The nanobody covered a surface of a bacterial DUF1902 domain-containing protein where β-strands lie beside a helical segment. The strands presented small hydrophobic residues, acidic side chains and backbone groups available for hydrogen bonding, while the helical side offered valine and leucines among charged residues.

Target sequence: MAYTVQATWDEEAKVWVAESEDVPGLATEAESPEALLNKLRVLVPELLELNGCLPSNEKSVEVVIRYQREERATVPLAA

Starting nanobody: QVQLVESGGGLVQPGGSLRLSCAASGFTFPLENMTWVRQAPGKGPEWIADIGRGRTKYRDDSTKGRFTISRDNAKNTLYLQMTSLKPEDTALYYCTALVLLDDDDGYFRMYRGPGTQVTVSS

Computed backbone of the complex, before any changes:
């Protein structure tokens, strides 16, 4: 079973902000994708257990992290 | 050794208010996510609210309307302000904390306190 986490870049705070509709209560942030994944390895199973959503008879769950970052740039035009 | 100790529970009448505290100690790095969870008699555990470094999330709008999670990082203490309490809020309330144990490996572990009893009754 796959659980989707949305990670949005917060340019002002310089962190990835993670939220999920599949993992109730998930609200965290991390400076890098690696740091975020390290947190999620602990937070996801704990939150699923606390909400009675832990899948039965499974040894693991799949987490899909979708990173979104928008950059805006103004590019000059030749005359 | 990491310890979490809750306090502030007790017996209150319906409509009353309580402020729960969770004092954390024995950690090396600043705490990450902290959570309030409750467990009512005959029910499984139920998360209530989570707070990261400054972002919060509540179980639902009803919880957000009556409960406020906050933390004081200088005191390493998590709070839950509860208002308009109902008999259905009767439960053991405990906190959790996500703790970084090894900065080199990025190793985290979740710790849980023993809880504080909240009883809402006439």
């Amino acid at each position: 079973m796959a659980y989707t986490v949305q990670a949005t870049w917060d340019e002002e705070a310089k962190v990835w902000v993670a939220e999920s509709e599949d993992v109730p209560g998930l609200a965290t942030e991390a400076e890098s994708p690696e740091a975020l994944l390290n947190k999620l390895r602990v937070l996801v199973p704990e939150l699923l257990e606390l909400n009675g959503c832990l899948p039965s008879n499974e040894k693991s769950v799949e987490v899909v992290i979708r990173y979104q970052r928008e950059e805006r740039a103004t590019v000059p035009l030749a005359a | 050794q990491v310890q979490l100790v809750e306090s502030g529970g007790g017996l209150v009448q319906p409509g009353g208010s309580l402020r729960l505290s969770c004092a954390a100690s024995g950690f090396t790095f600043p705490l990450e996510n902290m959570t309030w969870v409750r467990q009512a008699p005959g029910k499984g555990p139920e998360w209530i609210a989570d707070i990261g470094r400054g972002r919060t999330k509540y179980r639902d709008d009803s919880t957000k309307g009556r409960f406020t999670i906050s933390r004081d990082n200088a005191k390493n203490t998590l709070y839950l302000q509860m208002t308009s309490l109902k008999p259905e809020d009767t439960a053991l309330y405990y906190c959790t904390a996500l703790v970084l144990l090894d900065d080199d490996d990025g190793y985290f572990r979740m710790y849980r306190g023993p809880g504080t009893q909240v009883t809402v009754s006439s």

Residues are numbered sequentially along each chain, not by an antibody scheme. All structures and changes in binding described here came from computation, not experiment.

In the starting model, the binder's CDR2 lay against the strands, CDR3 rested on the helix from target N38 to E46, and CDR1 reached both. The framework covered target P24, G25, L50 and N51. Each mutant was compared with the best design so far, called the template, from which it was made.

The first mutant, R53K, replaced a CDR2 arginine that lay against target E29, formed a salt bridge with E31 and sat near the like-charged K39. Predicted affinity was essentially unchanged, and the template was kept. Lysine retained only a backbone hydrogen bond to target E29, suggesting that the arginine side chain brought little net benefit.

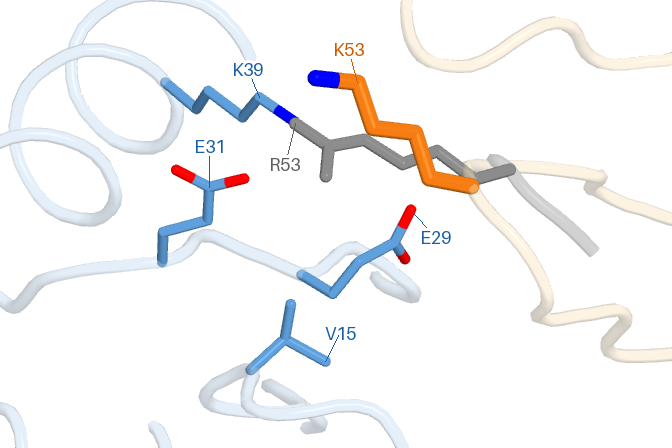
R53K is shown near target E29, E31 and K39, with the old side chain gray, the new one orange and target residues blue. Dashes in these pictures mark polar contacts in a single prediction; the description keeps to bonds found in a majority of the models.

N33W+G52L+R53K+M110Y combined that edit with three others. Binder N33 had hydrogen-bonded to target T28 and the A27 backbone, G52 had grazed target A27 and E29, and M110 had rested on target E46. Predicted affinity fell sharply. No reliable binding pose emerged; larger residues may have crowded the strand, but no single edit could be blamed.

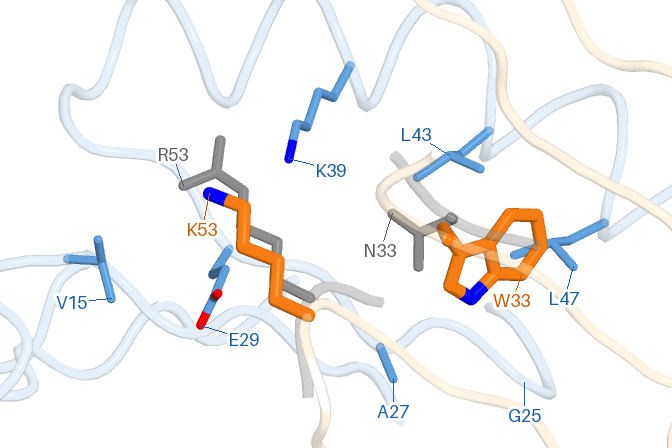
N33W and R53K are shown with target A27, E29, K39 and L43.

E32W altered the CDR1 glutamate that formed a salt bridge with target K39. This mutant was expected to be a weaker binder. It could not be placed with confidence, so loss of the charge pair and the bulk of the indole both remained possible causes.

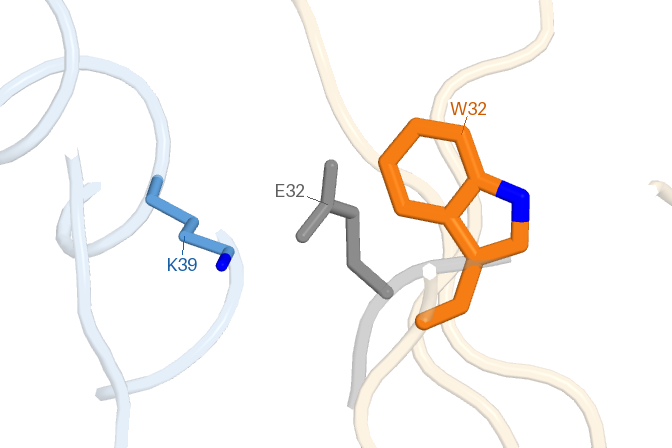
E32W is shown beside target K39.

R53Y+G54N+F108L+M110V changed two loops. In CDR2, R53 had engaged target E29 and E31, and G54 had brushed E29; in CDR3, F108 had covered target N38, K39 and V42, and M110 had met E46. The mutant underperformed in silico. Its pose was uncertain, although smaller CDR3 side chains might have covered the helix less well.

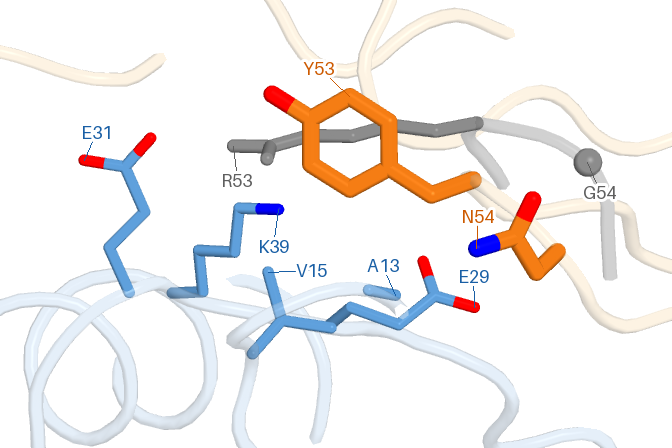
R53Y and G54N are shown with target A13, V15, E29 and E31.

In E32Y+D50T+G54N+F108Q, the edits removed the partner of target K39, the ring over target N38, K39 and V42, and two residues in light contact with target G25, A27 and E29. Predicted affinity decreased. No dependable complex was obtained, but altering two neighbors of target K39 at once was a plausible cost.

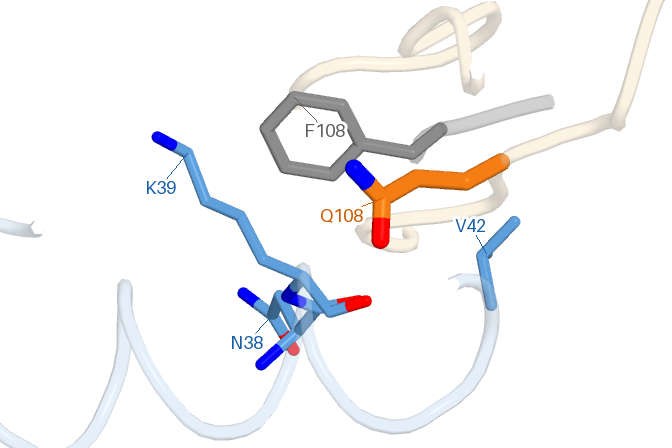
F108Q is shown with target N38, K39 and V42, with the mutant laid onto the template's pose.

E32V+F108V+R109H+M110D again replaced those two neighbors of target K39, along with R109, which had no stable contact, and the methionine on target E46. The set was expected to reduce affinity greatly. The binding mode was unresolved, though aspartate near target E46 could have added repulsion to the loss of a salt bridge.

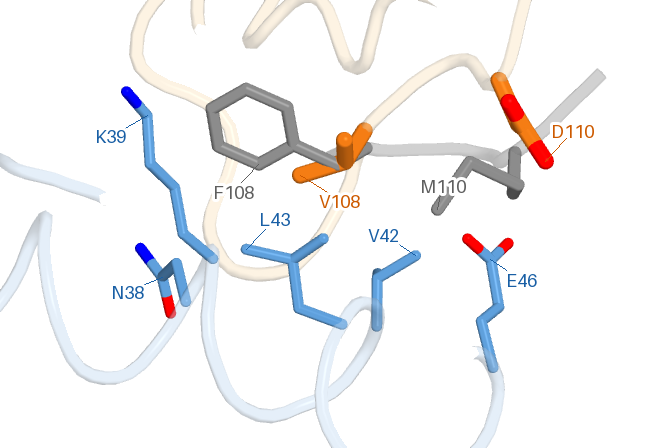
F108V and M110D are shown with target N38, K39, V42 and E46.

E32H+N33L+G54F+F108V replaced the CDR1 residues bonded to target K39, A27 and T28, the glycine near target E29 and the phenylalanine on the helix. Predicted affinity fell, and the starting design remained the template. Without a trustworthy pose the edits could not be assessed individually, although leucine cannot make the side-chain hydrogen bonds of asparagine.

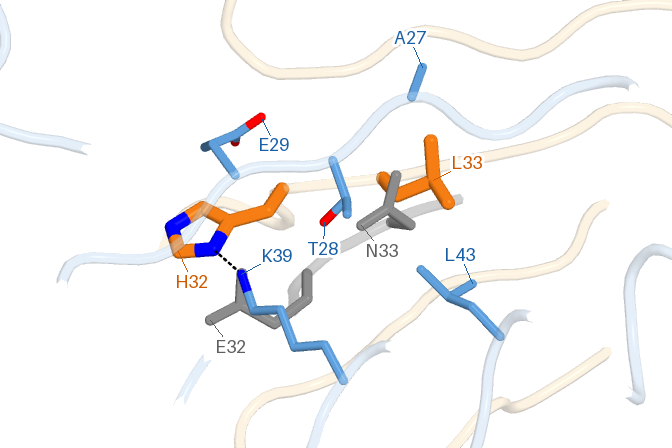
N33L and E32H are shown with target A27, T28, K39 and L43.

G52T+G54L+R55Q+M110K replaced two glycines that scarcely reached target E29, an arginine that paired with target D10 and touched V17, and the methionine on target E46. Predicted affinity rose substantially, and this mutant became the template. Binder T52 now sat against target A27 and hydrogen-bonded to E29, while L54 contacted target A13 and E29. Binder Q55 gave up the salt bridge but lay across target V17 and A27, hydrogen-bonding to E29 and to the backbone of A18 and T28. On the helix, binder K110 formed a salt bridge with target E46.

Elsewhere, binder K57 gained a salt bridge to target E19 and the G106 backbone bonded to target N38, while a few packing contacts disappeared. A closer fit between CDR2 and the strands probably contributed, since neutral polar side chains can satisfy backbone groups without burying a charge. The gain nevertheless belonged to all four edits together.

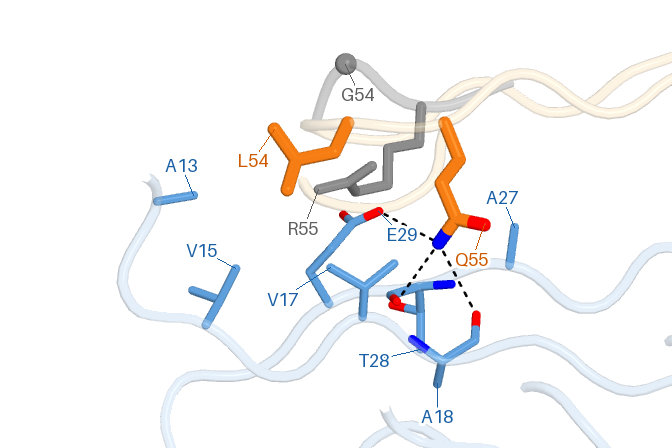
R55Q and G54L are shown with target A13, V17, A18, A27, T28 and E29.

On this template, E32S removed the carboxylate paired with target K39. The edit was expected to reduce affinity. Serine made no lasting contact, and binder R53 also lost its bridge to target E31. Since both a small and a large replacement had fared poorly alone, the missing charge seemed a likelier explanation than size.

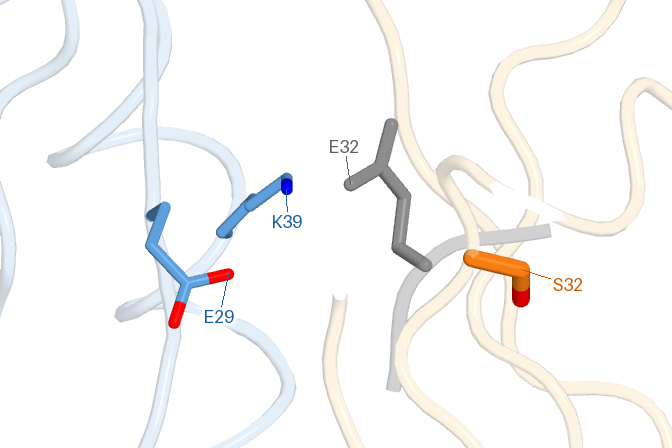
E32S is shown with target E29 and K39.

T52I+R53F+D105Y+F108Y exchanged two polar CDR2 residues that engaged target A27, E29 and E31, an aspartate that skimmed target N38, and the ring on target N38 and K39. The mutant underperformed by a wide margin in silico. The nanobody shifted, bringing F53 onto target L43 and leaving the other three new residues without steady contacts. Losing polar groups in CDR2 may have released the loop from its place on the strand.

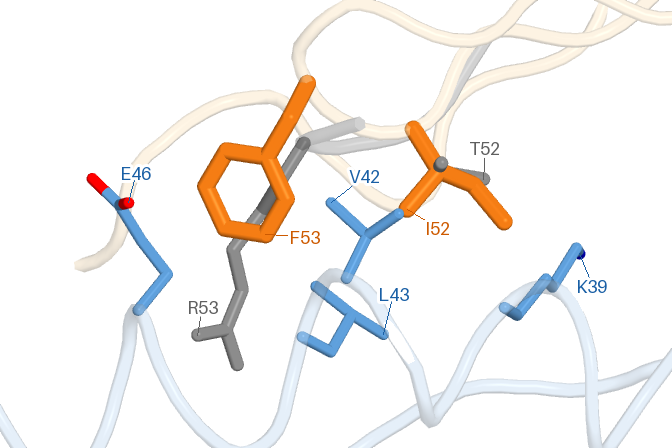
R53F and T52I are shown with target K39, V42, L43 and E46, with the template laid onto the new pose.

E32N+L54W+Q55H+F108V changed both the glutamate and the phenylalanine at target K39, the leucine on target A13 and E29, and the glutamine bonded to the target backbone. A much weaker binder was expected. No convincing pose was found; disruption of the glutamine's hydrogen bonds was one of several possible causes.

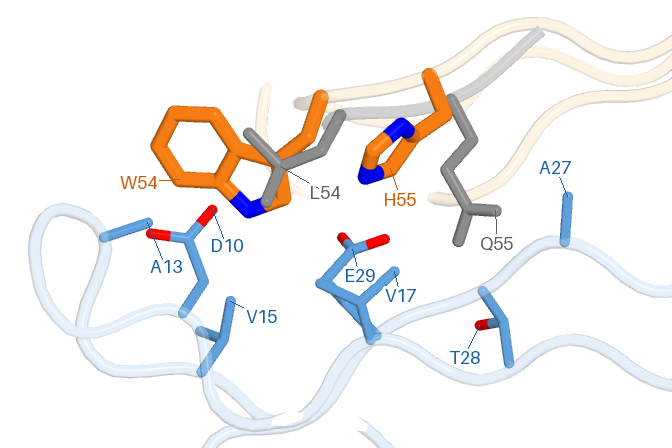
L54W and Q55H are shown with target A13, V17, A27, T28 and E29.

R53A truncated the arginine that bridged to target E31 near K39. Predicted affinity held about level, and the edit was not carried forward. Alanine preserved the backbone hydrogen bond to target E29, as lysine had. The arginine's attraction to target E31 may have been offset by repulsion from K39.

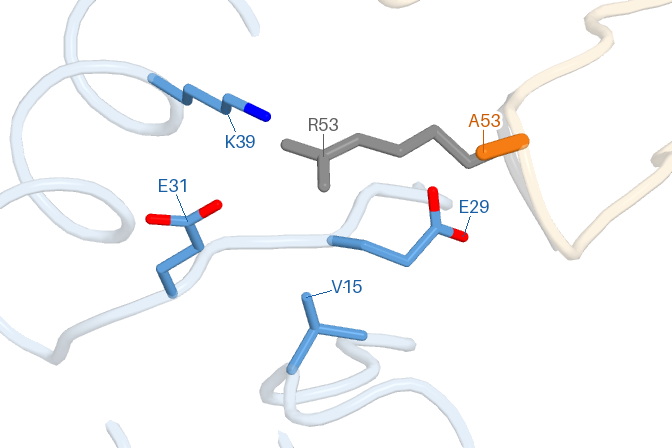
R53A is shown with target E29, E31 and K39.

K110L replaced the lysine that lay against target E46 and formed a salt bridge with it. The mutant outperformed the template in silico and took its place. Leucine stayed against target E46 and also reached V42, although binder L54 lost contact with target A13. Hydrophobic packing on the helix was apparently worth more than the charge pair, which may have had to compete with water. The earlier large gain thus did not require lysine here.

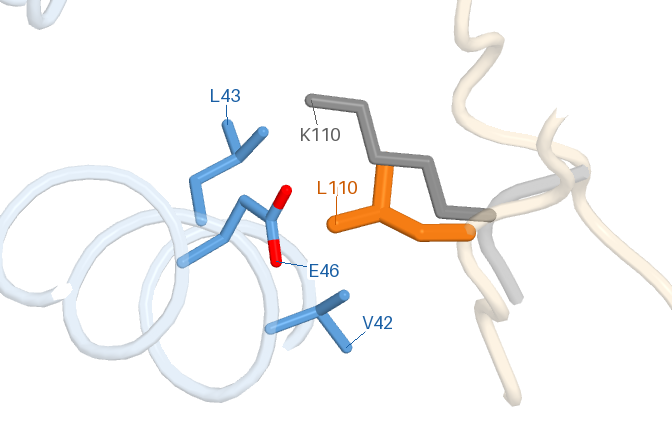
K110L is shown with target V42, L43 and E46.

T52R put a long cationic side chain where threonine had touched target A27 and hydrogen-bonded to E29. Predicted affinity decreased steeply. Arginine formed a salt bridge with target E29 and lay along A27 and T28, but binder Q55 lost its bond to the target A18 backbone and its contact with A27, and binder R53 lost its bridge to target E31. The larger residue probably made its own contacts at its neighbors' expense.

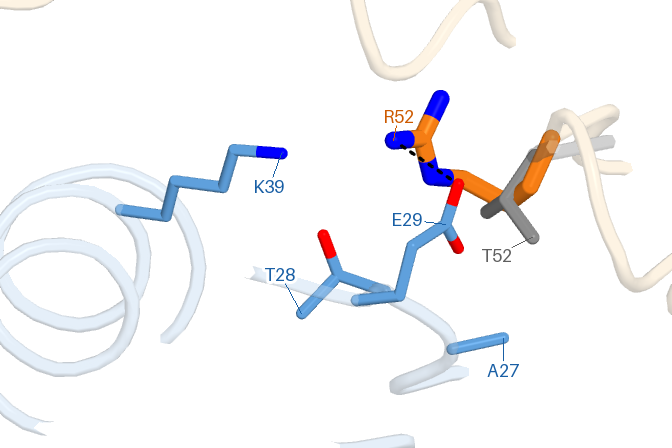
T52R is shown with target A27, T28, E29 and K39.

L54H exchanged the leucine resting on target E29 for histidine. This edit was expected to reduce affinity markedly. Histidine touched more of the target, reaching A13 and V15 as well as E29. However, binder T52 lost contact with target A27, Q55 its hydrogen bond to target E29, and K57 its bridge to target E19, while binder E32 came near the like-charged target E29. The ring seemed to unsettle the surrounding loop.

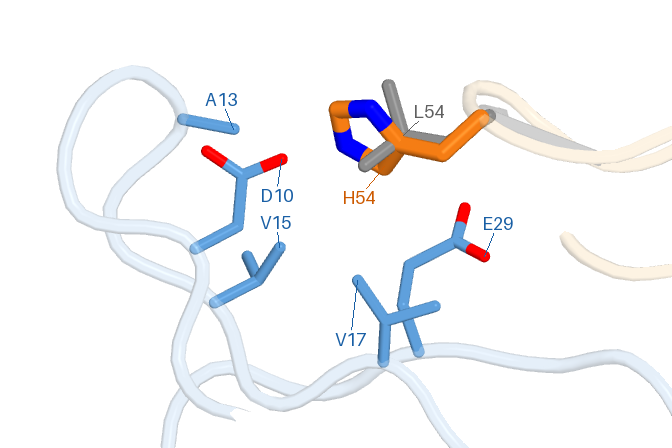
L54H is shown with target A13, V15 and E29.

R53Y, now made alone, replaced the arginine paired with target E31. Predicted affinity fell. Tyrosine kept only the backbone bond to target E29, just as lysine and alanine had without penalty on earlier templates, so the contacts did not explain the difference. A rigid aromatic ring may simply have been harder to accommodate.

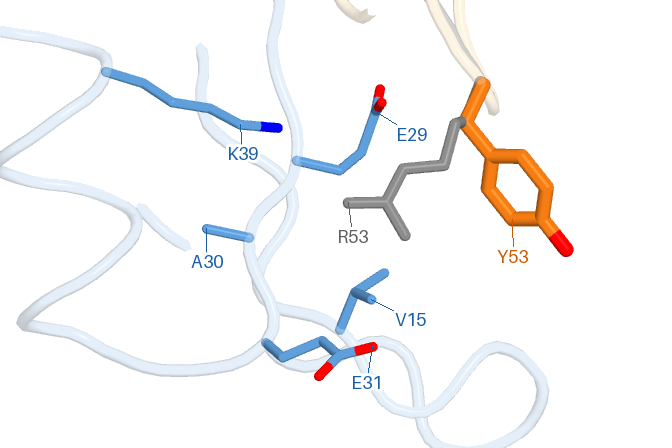
R53Y is shown with target V15, E29, E31 and K39.

E32Q+N33L+T52M+K57R altered the residues forming salt bridges with target K39 and E19, and two that hydrogen-bonded along target A27 to E29. The mutant was expected to be a far weaker binder. It had no well-defined pose, plausibly because several polar contacts were disturbed at once.

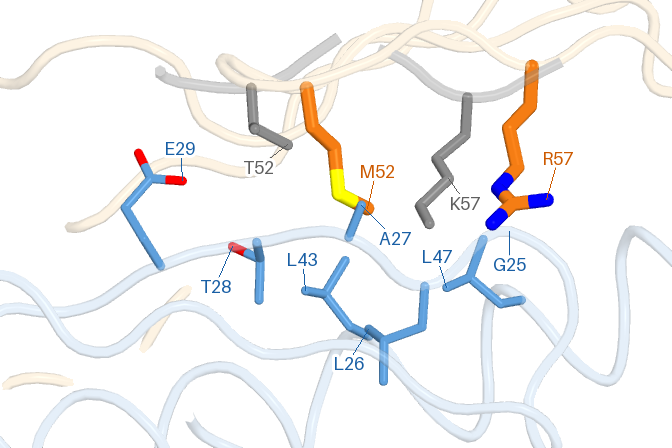
T52M and K57R are shown with target G25, L26, A27, T28 and E29.

E32S+R53P+D104L+Y107E replaced the partners of target K39 and E31, together with two CDR3 residues that had no persistent contact. Predicted affinity showed no clear change, and the template stood. Binder P53 only grazed target E29, and the other new residues made no steady contact. E32S had been unfavorable alone on the previous template, so something may have compensated here, but the contacts did not reveal what.

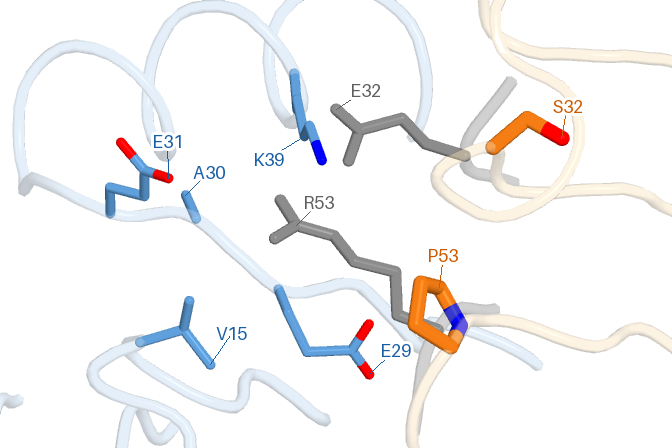
R53P and E32S are shown with target E29, E31 and K39.

The best design overall was the template produced by K110L. It carried G52T+G54L+R55Q+M110L relative to the starting nanobody and was expected to be a much stronger binder.

Final sequence: QVQLVESGGGLVQPGGSLRLSCAASGFTFPLENMTWVRQAPGKGPEWIADITRLQTKYRDDSTKGRFTISRDNAKNTLYLQMTSLKPEDTALYYCTALVLLDDDDGYFRLYRGPGTQVTVSS

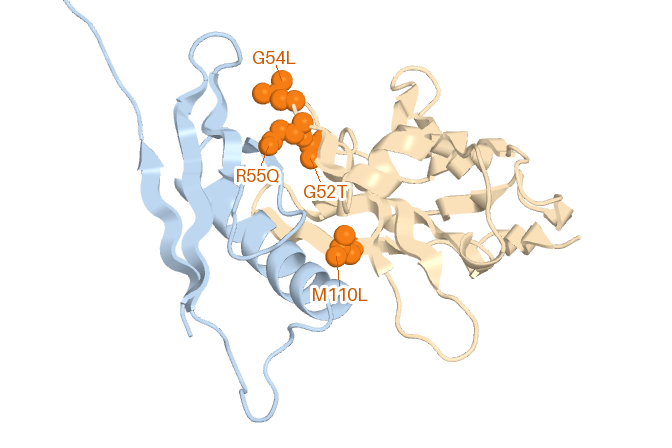
The final complex is shown with the target pale blue, the binder pale orange and the side chains introduced by G52T+G54L+R55Q+M110L as orange spheres.

Taken together, the predictions favored a binder whose CDR2 fitted closely against the target's strands through uncharged side chains: a small hydrogen-bonding threonine at 52, a leucine at 54 against target E29, and a glutamine at 55 reaching the backbone of target A18 and T28. On the helix they preferred leucine to lysine at binder position 110, over target V42 and E46, and generally favored glutamate at 32, opposite target K39. Binder N33, K57, L98 and F108 and the framework contacts around target L50 completed the interface, although none was edited alone.

Binder position 53 accepted arginine, lysine or alanine, all of which kept the backbone bond to target E29. The predictions disfavored aromatic residues there, arginine at 52, histidine at 54, and most combinations that replaced several polar contacts at once. An added salt bridge or a broader contact did not raise predicted affinity when it came at the cost of the surrounding CDR2 hydrogen bonds.